# Reviewing a minibinder interface on a PKHD-type hydroxylase

The target is the PKHD-type hydroxylase P9215_13741 from Prochlorococcus marinus, paired here with a 91-residue minibinder.

Target sequence: MNYLTHQLLNPKEINLLKKNLTLQDISWEDGKKTAGNHAAKVKNNLQLDRSSNISKKCTGLIEKKILSDVLIKSFALPKRIHGTMFTKTLKGMKYGRHIDNAFMSSGRADLSFTIFLNEKDKYSGGELLIEGLNSEDKFKLDSGGIIIYPSTYLHSVLEVFSGERFVVVGWIESYVKSIEEREYLFDLDAGARSLLAKHGRSDELDLIFKSYSNLLRTLGE

Starting binder sequence: NAERLEALSEETFDEVKEEYPEYDVELFYPEDLGDYNIFVMDDDVLIVFFIFFDDDEGLFAFDSMGTDEEDDLEEEVSAIVQRFVDAYNNQ

Here is the predicted structure of the unmutated complex.
Amino acid sequence: MNYLTHQLLNPKEINLLKKNLTLQDISWEDGKKTAGNHAAKVKNNLQLDRSSNISKKCTGLIEKKILSDVLIKSFALPKRIHGTMFTKTLKGMKYGRHIDNAFMSSGRADLSFTIFLNEKDKYSGGELLIEGLNSEDKFKLDSGGIIIYPSTYLHSVLEVFSGERFVVVGWIESYVKSIEEREYLFDLDAGARSLLAKHGRSDELDLIFKSYSNLLRTLGE
Amino acid sequence: NAERLEALSEETFDEVKEEYPEYDVELFYPEDLGDYNIFVMDDDVLIVFFIFFDDDEGLFAFDSMGTDEEDDLEEEVSAIVQRFVDAYNNQ
């Protein structure tokens, strides 16, 4: 499994964000403004100007929550977050099939994230579709839910038929570029922490944690 | 200005953390935004303060966002933040 779904934001934090993101004096722009040539042909949504004060204030909270989350830290090994952006997909809008650029002006795109801000039962359609080799996975999380997935997959946002899809998207540059190496490190960390919780400290666990730390030094960049 | 902004933010953070031990107070610097955030939390984020250098005014400044339920706390902490910002602008 090379994606993570997780409840990141609680109701108070969602309300704080939405209070600021729904002020009438902010302006939503055509989403094509930040798309590359291919993505612009298939992108049909609205976005908040990333340089606006509202965007900056809300982005700080988003990045703090992601970087402080123990599970996300173990899964993504985040070096930094970049390209955080607030988007709306209204009735009749969608984002067609595409893959993100490997390198953006803001950084390397190792992982993508989507945080859902609206309750999933309050709009129809608007699933995130992620295409694997032999299967497709659809994601529509409850408000405050995050999905983190490798930026190497073709993906799309299916058409919204009613209500409004409101999300935060962005990219994570990981300390460890390889999907497989992040998975090995995640499993090793999770296994060692579970054994620690069940049995307490041991010489064997000391060696496992030593090995984990040194694998991070070797594989991390 | 970057060194002074950092010092201002760290000193302000230290004072807020000392005055409000019942809250989880954290200093956070989002690398891509160019300002410092002071988070006041109780498991949930309640208030965030944003400390920055205002290029148009040539002065340090701050802004904040908080839940409606925390208006009194936001006002109290804002007074502390304002005091440090004023001190740095008078140097």

The site is mostly helical and rich in lysine. One stretch of the target presents Lys12, Leu16 and Lys19, another presents Lys56, Lys57, Leu61, Lys64 and Leu67, and Arg50 and Arg80 lie nearby. The binder meets this surface with four strands and their loops.

All structures and binding effects here are computed, so they are plausible estimates and not measurements. Each mutant is built on, and compared with, the working design, meaning the best one so far.

## The first and third strands

Carrying E26Y, the modelled complex appears far less stable than the starting design. Binder Glu26, on the first strand, forms a salt bridge with target Lys64. Tyrosine still rests against that lysine but cannot answer its charge, which probably explains the loss. Glu26 stays.

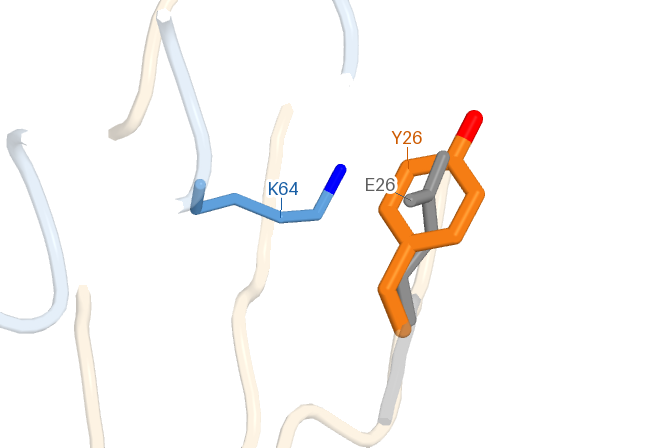
E26Y beside target Lys64, with the old side chain in gray, the new one in orange and the target in blue. Only one of the repeated predictions is pictured each time, with dashes for its possible hydrogen bonds; the discussion ignores those that don't recur across predictions.

It seems that F28Y, V45N and L46S together are slightly unfavorable to predicted binding. Binder Tyr28 adds a hydrogen bond to target Glu63 but gives up the phenylalanine's packing against Lys64. The pose shifts, with binder residue 45 leaving target Glu13 and Leu61 for Lys65 and Ser68, while binder Ser46 bonds to target Asn10. The new polar contacts may not repay the lost packing, and the set is dropped.

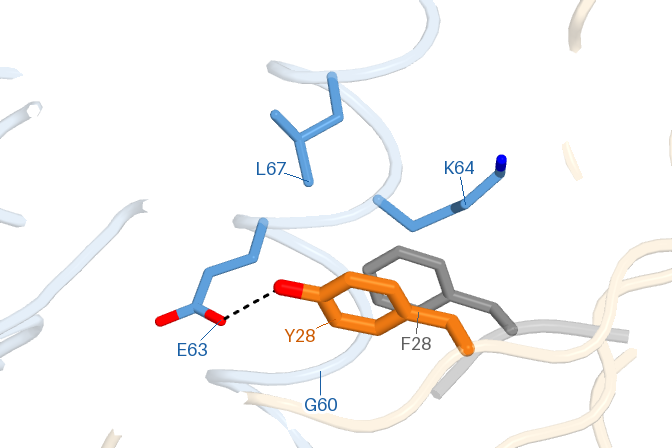
F28Y with target Gly60, Glu63, Lys64 and Leu67.

The expected effect of F50K, T67D and Y88F is that binding gets neither stronger nor weaker. On the binder's third strand, Phe50 touches only target Lys57, whereas lysine also reaches Asn53 and Lys56. Binder Asp67 pairs with target Lys12, and binder Phe88 makes no lasting contact. These gains may be offset by binder Asp44 releasing target Asn10 and Lys12, or by placing a positive charge among lysines. None is kept.

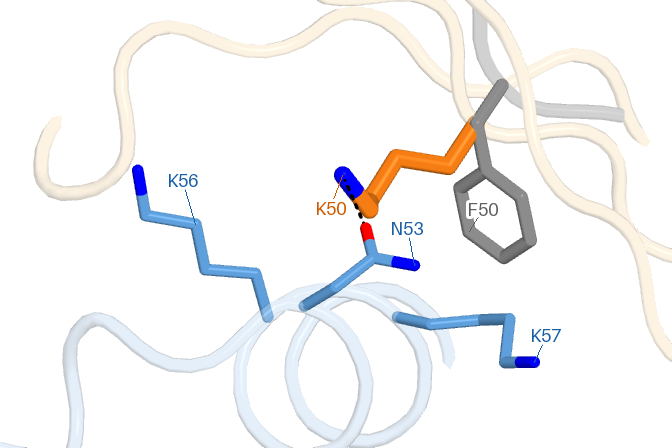
F50K with target Asn53, Lys56 and Lys57.

## The second strand

Binding after M41E is predicted to be stronger. Binder Met41 only grazes target Lys64, while glutamate forms a salt bridge with Lys12, despite the target's nearby Glu13. Binder Asp44 loses its contacts with target Asn10 and Lys12, but binder Asp42 gains a backbone hydrogen bond to that lysine, and binder Leu46 settles against target Lys12 and Leu16. An acid seems to suit this basic patch better than a little-used hydrophobic group. M41E enters the working design.

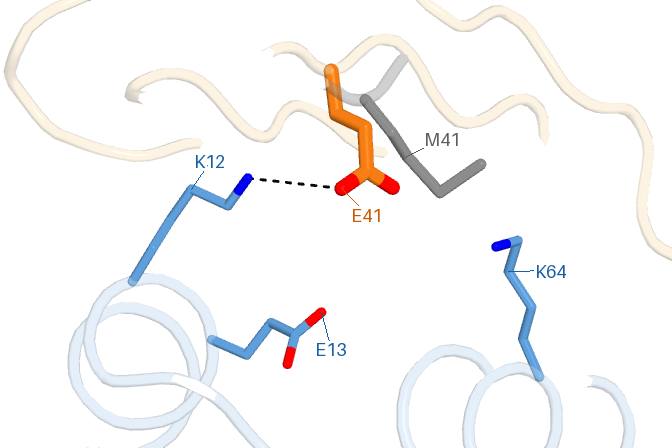
M41E with target Lys12, Glu13 and Lys64.

## The loop after the first strand

Carrying D32E, L33F and E57K, the computed complex appears about as stable as the working design. Binder Glu32 preserves the aspartate's salt bridge to target Arg50 and touches His82, but remains near the like charge of target Glu63. Binder Phe33 extends the leucine's packing from target Lys56 to Thr59, and binder residue 57 has no steady contact in either form. The mutations are set aside.

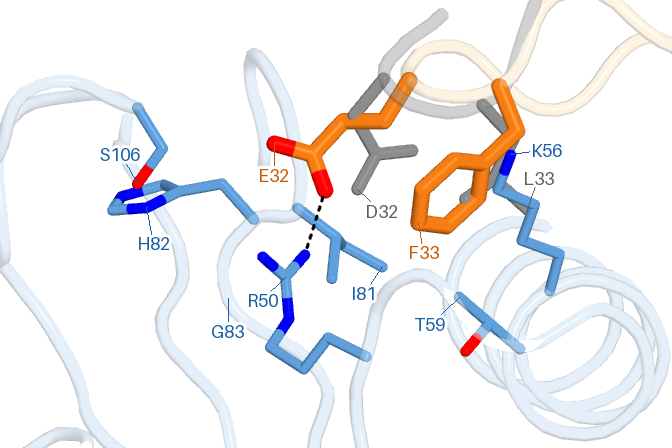
D32E and L33F with target residues including Arg50, Lys56, Thr59 and His82.

L33F alone seems inconsequential for predicted binding. The ring again covers target Lys56 and Thr59. Binder Glu31 and Asp32 pair with target Arg80, while the latter lets go of target Arg50. This looks like an exchange of comparable contacts, and the binder retains Leu33.

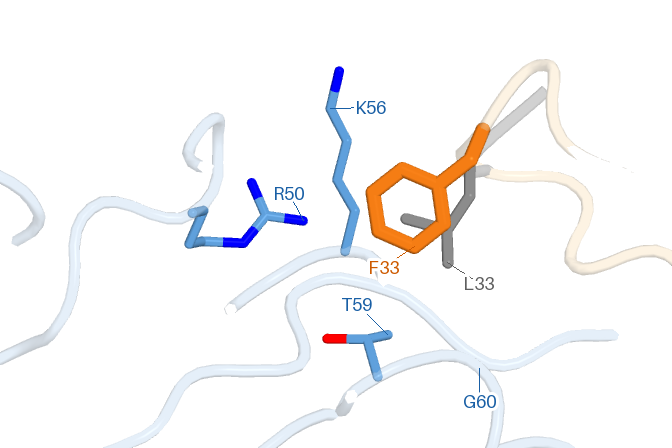
L33F with target Arg50, Lys56, Thr59 and Gly60.

## The end of the fourth strand and outlying positions

The likely effect of G66D is that modelled binding gets slightly weaker. Binder Gly66 makes a backbone hydrogen bond to target Lys19, and aspartate keeps it while adding a salt bridge to the same residue. The contacts do not explain the decline, a reminder that an extra charge pair is no guarantee of improvement. The mutation is not kept.

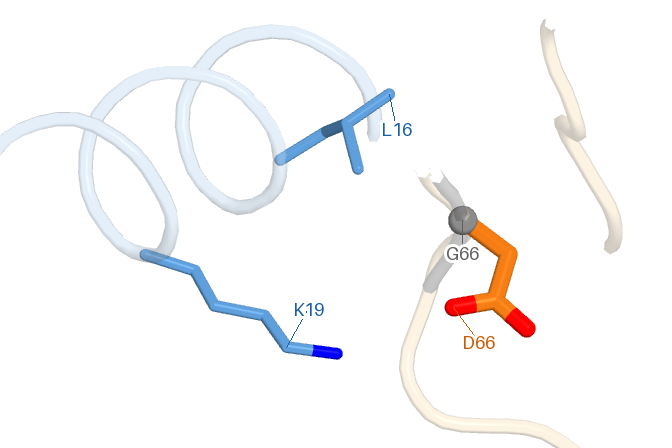
G66D with target Leu16 and Lys19.

Binding after E19R, N37L and T67Y is expected to be about the same. Binder Leu37 closes on target Gly60, which asparagine only brushed, and binder Tyr67 reaches beyond the threonine's contact with target Lys12 to Asn15 and Leu16. Binder Arg19 finds no steady partner. Meanwhile binder Gly66 and Asp68 lose their bonds to target Lys19, possibly cancelling the added packing. The working design is unchanged.

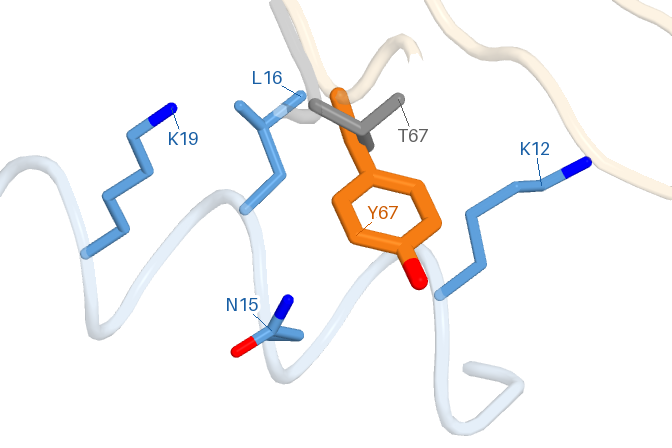
T67Y with target Lys12, Asn15, Leu16 and Lys19.

With only E19R, the modelled complex appears as stable as the working design. The position lies on the binder's first helix and has no persistent contact with the target before or after, which is presumably why reversing its charge matters little. The glutamate remains.

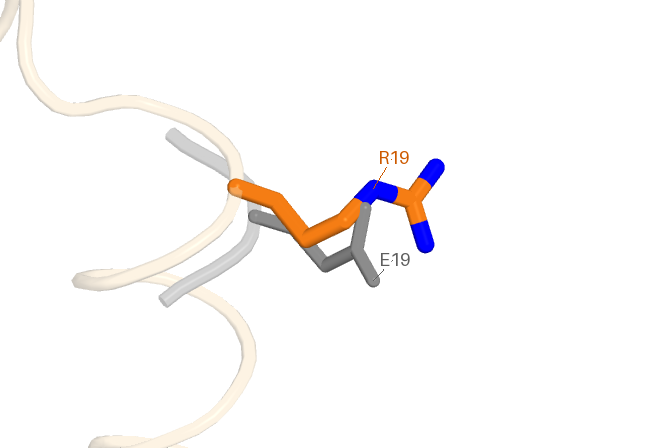
E19R, with no target residue close enough to be drawn.

## The third strand and the loop after the fourth

F50L, placed in the working design, seems favorable to predicted binding. Where phenylalanine meets only target Lys57, leucine fits against Asn53, Lys56 and Lys57. Salt bridges also appear from binder Glu31 to target Arg80 and from binder Glu41 to target Lys64. The earlier lysine reached the same residues without a net gain, though alongside other mutations, so a compact, uncharged group may better suit the hydrocarbon stems of the target's lysines. F50L is carried forward.

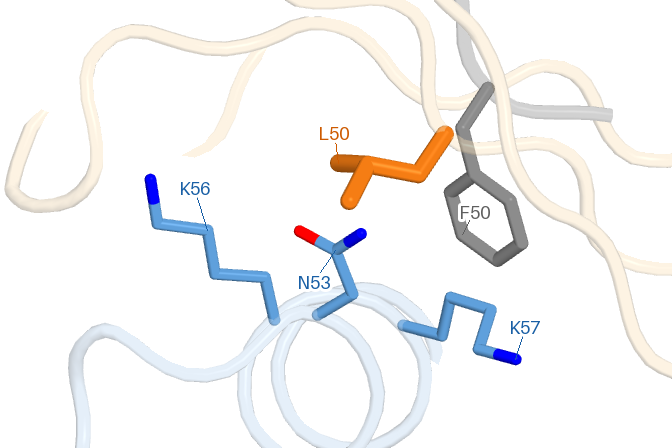
F50L with target Asn53, Lys56 and Lys57.

The predicted effect of T67Y alone is that binding gets neither stronger nor weaker. Tyrosine adds target Leu16 to the threonine's contact with Lys12. However, binder Glu41 and Asp42 lose their bonds to that lysine as binder Asp44 gains one, suggesting that the ring mostly reshuffles this corner. The binder keeps Thr67.

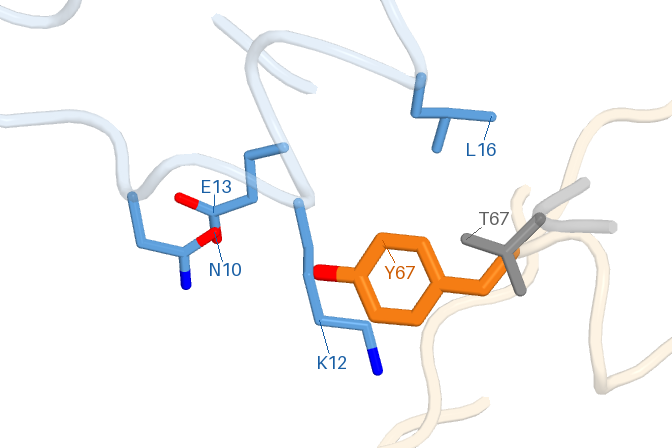
T67Y with target Asn10, Lys12, Glu13 and Leu16.

## The flanks of the interface

Binding after P30L, L33Y and G66A is computed to be slightly stronger. Binder Pro30 hardly reaches target Gly60 and Glu63, whereas leucine lies against Lys56 and Thr59. Binder Tyr33 keeps the former leucine's contact with target Lys56 and trades Thr59 for Arg50, hydrogen bonding to its backbone. Binder Ala66 restores a backbone bond to target Lys19, which glycine by now only skims. Any of these could contribute, and all three join the working design.

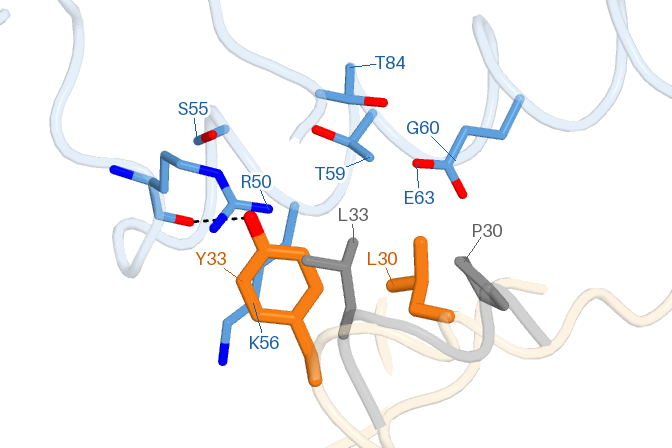
L33Y and P30L with target residues including Arg50, Lys56, Thr59 and Gly60.

## The face of the sheet

Carrying F28W, V48W and S64L, the predicted complex appears less stable than the working design. Binder Trp28 gains a hydrogen bond to target Glu63 but loses contact with Gly60. Binder Trp48 reaches target Leu16 and Leu61 and bonds to the backbone of Lys57, against which valine rested. Binder Leu64 retains the serine's backbone bond. The salt bridges from binder Glu26 to target Lys64 and binder Glu41 to target Lys12 disappear, perhaps because the added bulk changes how the sheet sits. The set is dropped.

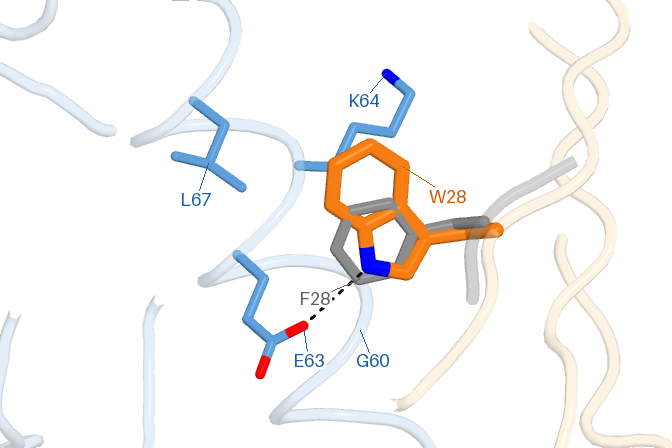
F28W with target Gly60, Glu63, Lys64 and Leu67.

It seems that E31D, F39Q and S64A together make little difference to modelled binding. Binder Asp31 still pairs with target Arg80, and binder Ala64 keeps the backbone bond to target Lys57. Binder Gln39 gives up the phenylalanine's packing against target Gly60 and Leu61 but stays on Lys64 and bonds to the Gly60 backbone, which may compensate. None is adopted.

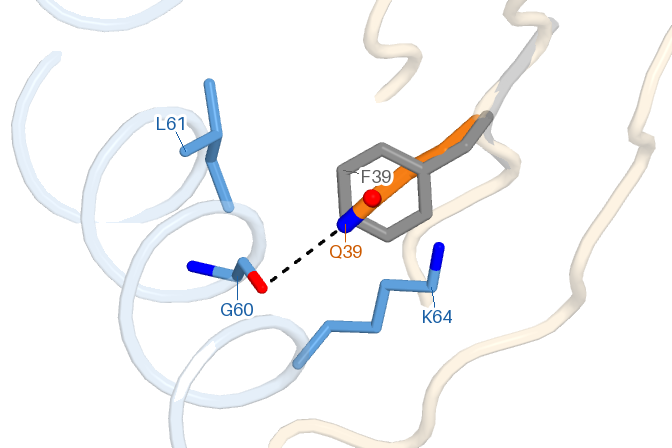
F39Q with target Gly60, Leu61 and Lys64.

The expected effect of F39E, D42E and D63Q is that binding gets much weaker. In the working design, binder Phe39 covers target Gly60, Leu61 and Lys64, binder Asp42 has a backbone bond to target Lys12, and binder Asp63 pairs with target Lys57. The mutant cannot be placed reliably on the target, so its contacts are unknown. Burying a charge at binder position 39 or removing one at 63 could be responsible. All three are discarded.

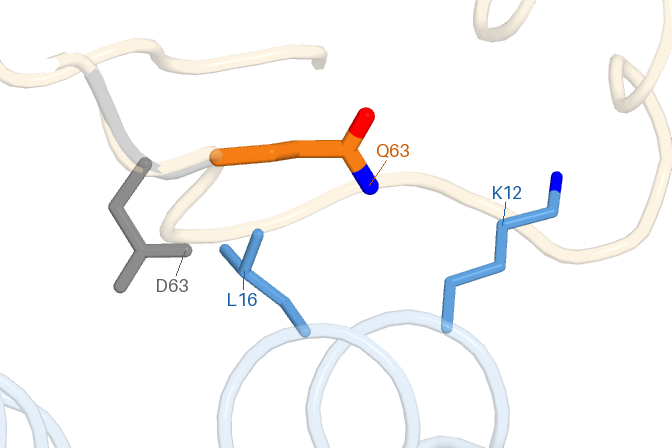
D63Q, with the old binder laid onto the new pose and target Lys12 and Leu16 drawn.

## The loop beside target Arg50

Binding after Y33R is predicted to be weaker. Arginine keeps the tyrosine's bond to the backbone of target Arg50 and adds hydrogen bonds to target Ser55, Thr59 and Thr84. It also loses the packing against target Lys56 and brings a positive charge close to Arg50. Repulsion plausibly outweighs the extra bonds, and the binder keeps Tyr33.

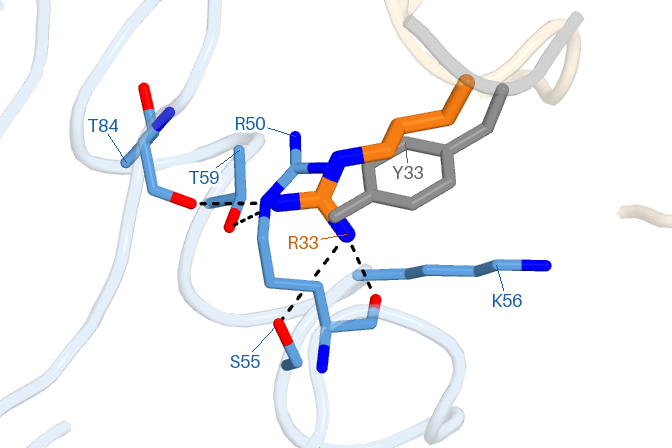
Y33R with target Arg50, Ser55, Lys56, Thr59 and Thr84.

## The whole interface

The best design carries P30L, L33Y, M41E, F50L and G66A. It is predicted to bind far better than the start, and its interface is modelled with confidence.

Final binder sequence: NAERLEALSEETFDEVKEEYPEYDVELFYLEDYGDYNIFVEDDDVLIVFLIFFDDDEGLFAFDSMATDEEDDLEEEVSAIVQRFVDAYNNQ

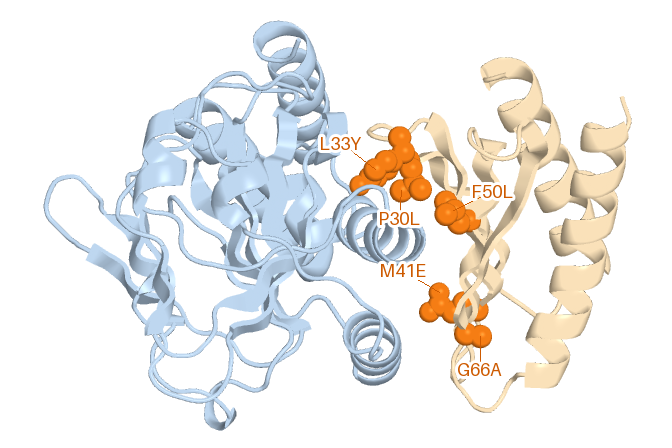
The final complex, with the target in pale blue, the binder in pale orange and side chains that differ from the start as orange spheres.

The predictions favor a binder with a hydrophobic sheet face bordered by acids that meet the target's lysines and arginines. The clearest cases are binder Glu26, facing target Lys64, and binder Glu41, between target Lys12 and Lys64. The binder's Glu31, Asp32, Asp35, Asp63 and Asp68 complete that border, though their individual worth is untested.

For packing, the predictions favor moderate size. Leucine does better than phenylalanine at binder position 50, while binder Phe28 and Phe39 cover the target helix around Gly60 and Lys64, with glutamine tolerated at 39 in one combination. Binder Leu30, Tyr33 and Ala66 help slightly as a group.

They disfavor replacing the binder's Glu26 with tyrosine, placing arginine beside target Arg50 and, mildly, putting aspartate at binder position 66. Combinations that load the sheet with tryptophans, or charge binder position 39 while neutralizing 63, also fare poorly. Extra contacts alone often bring no predicted gain on this surface, where matching charge and fit appears to matter more.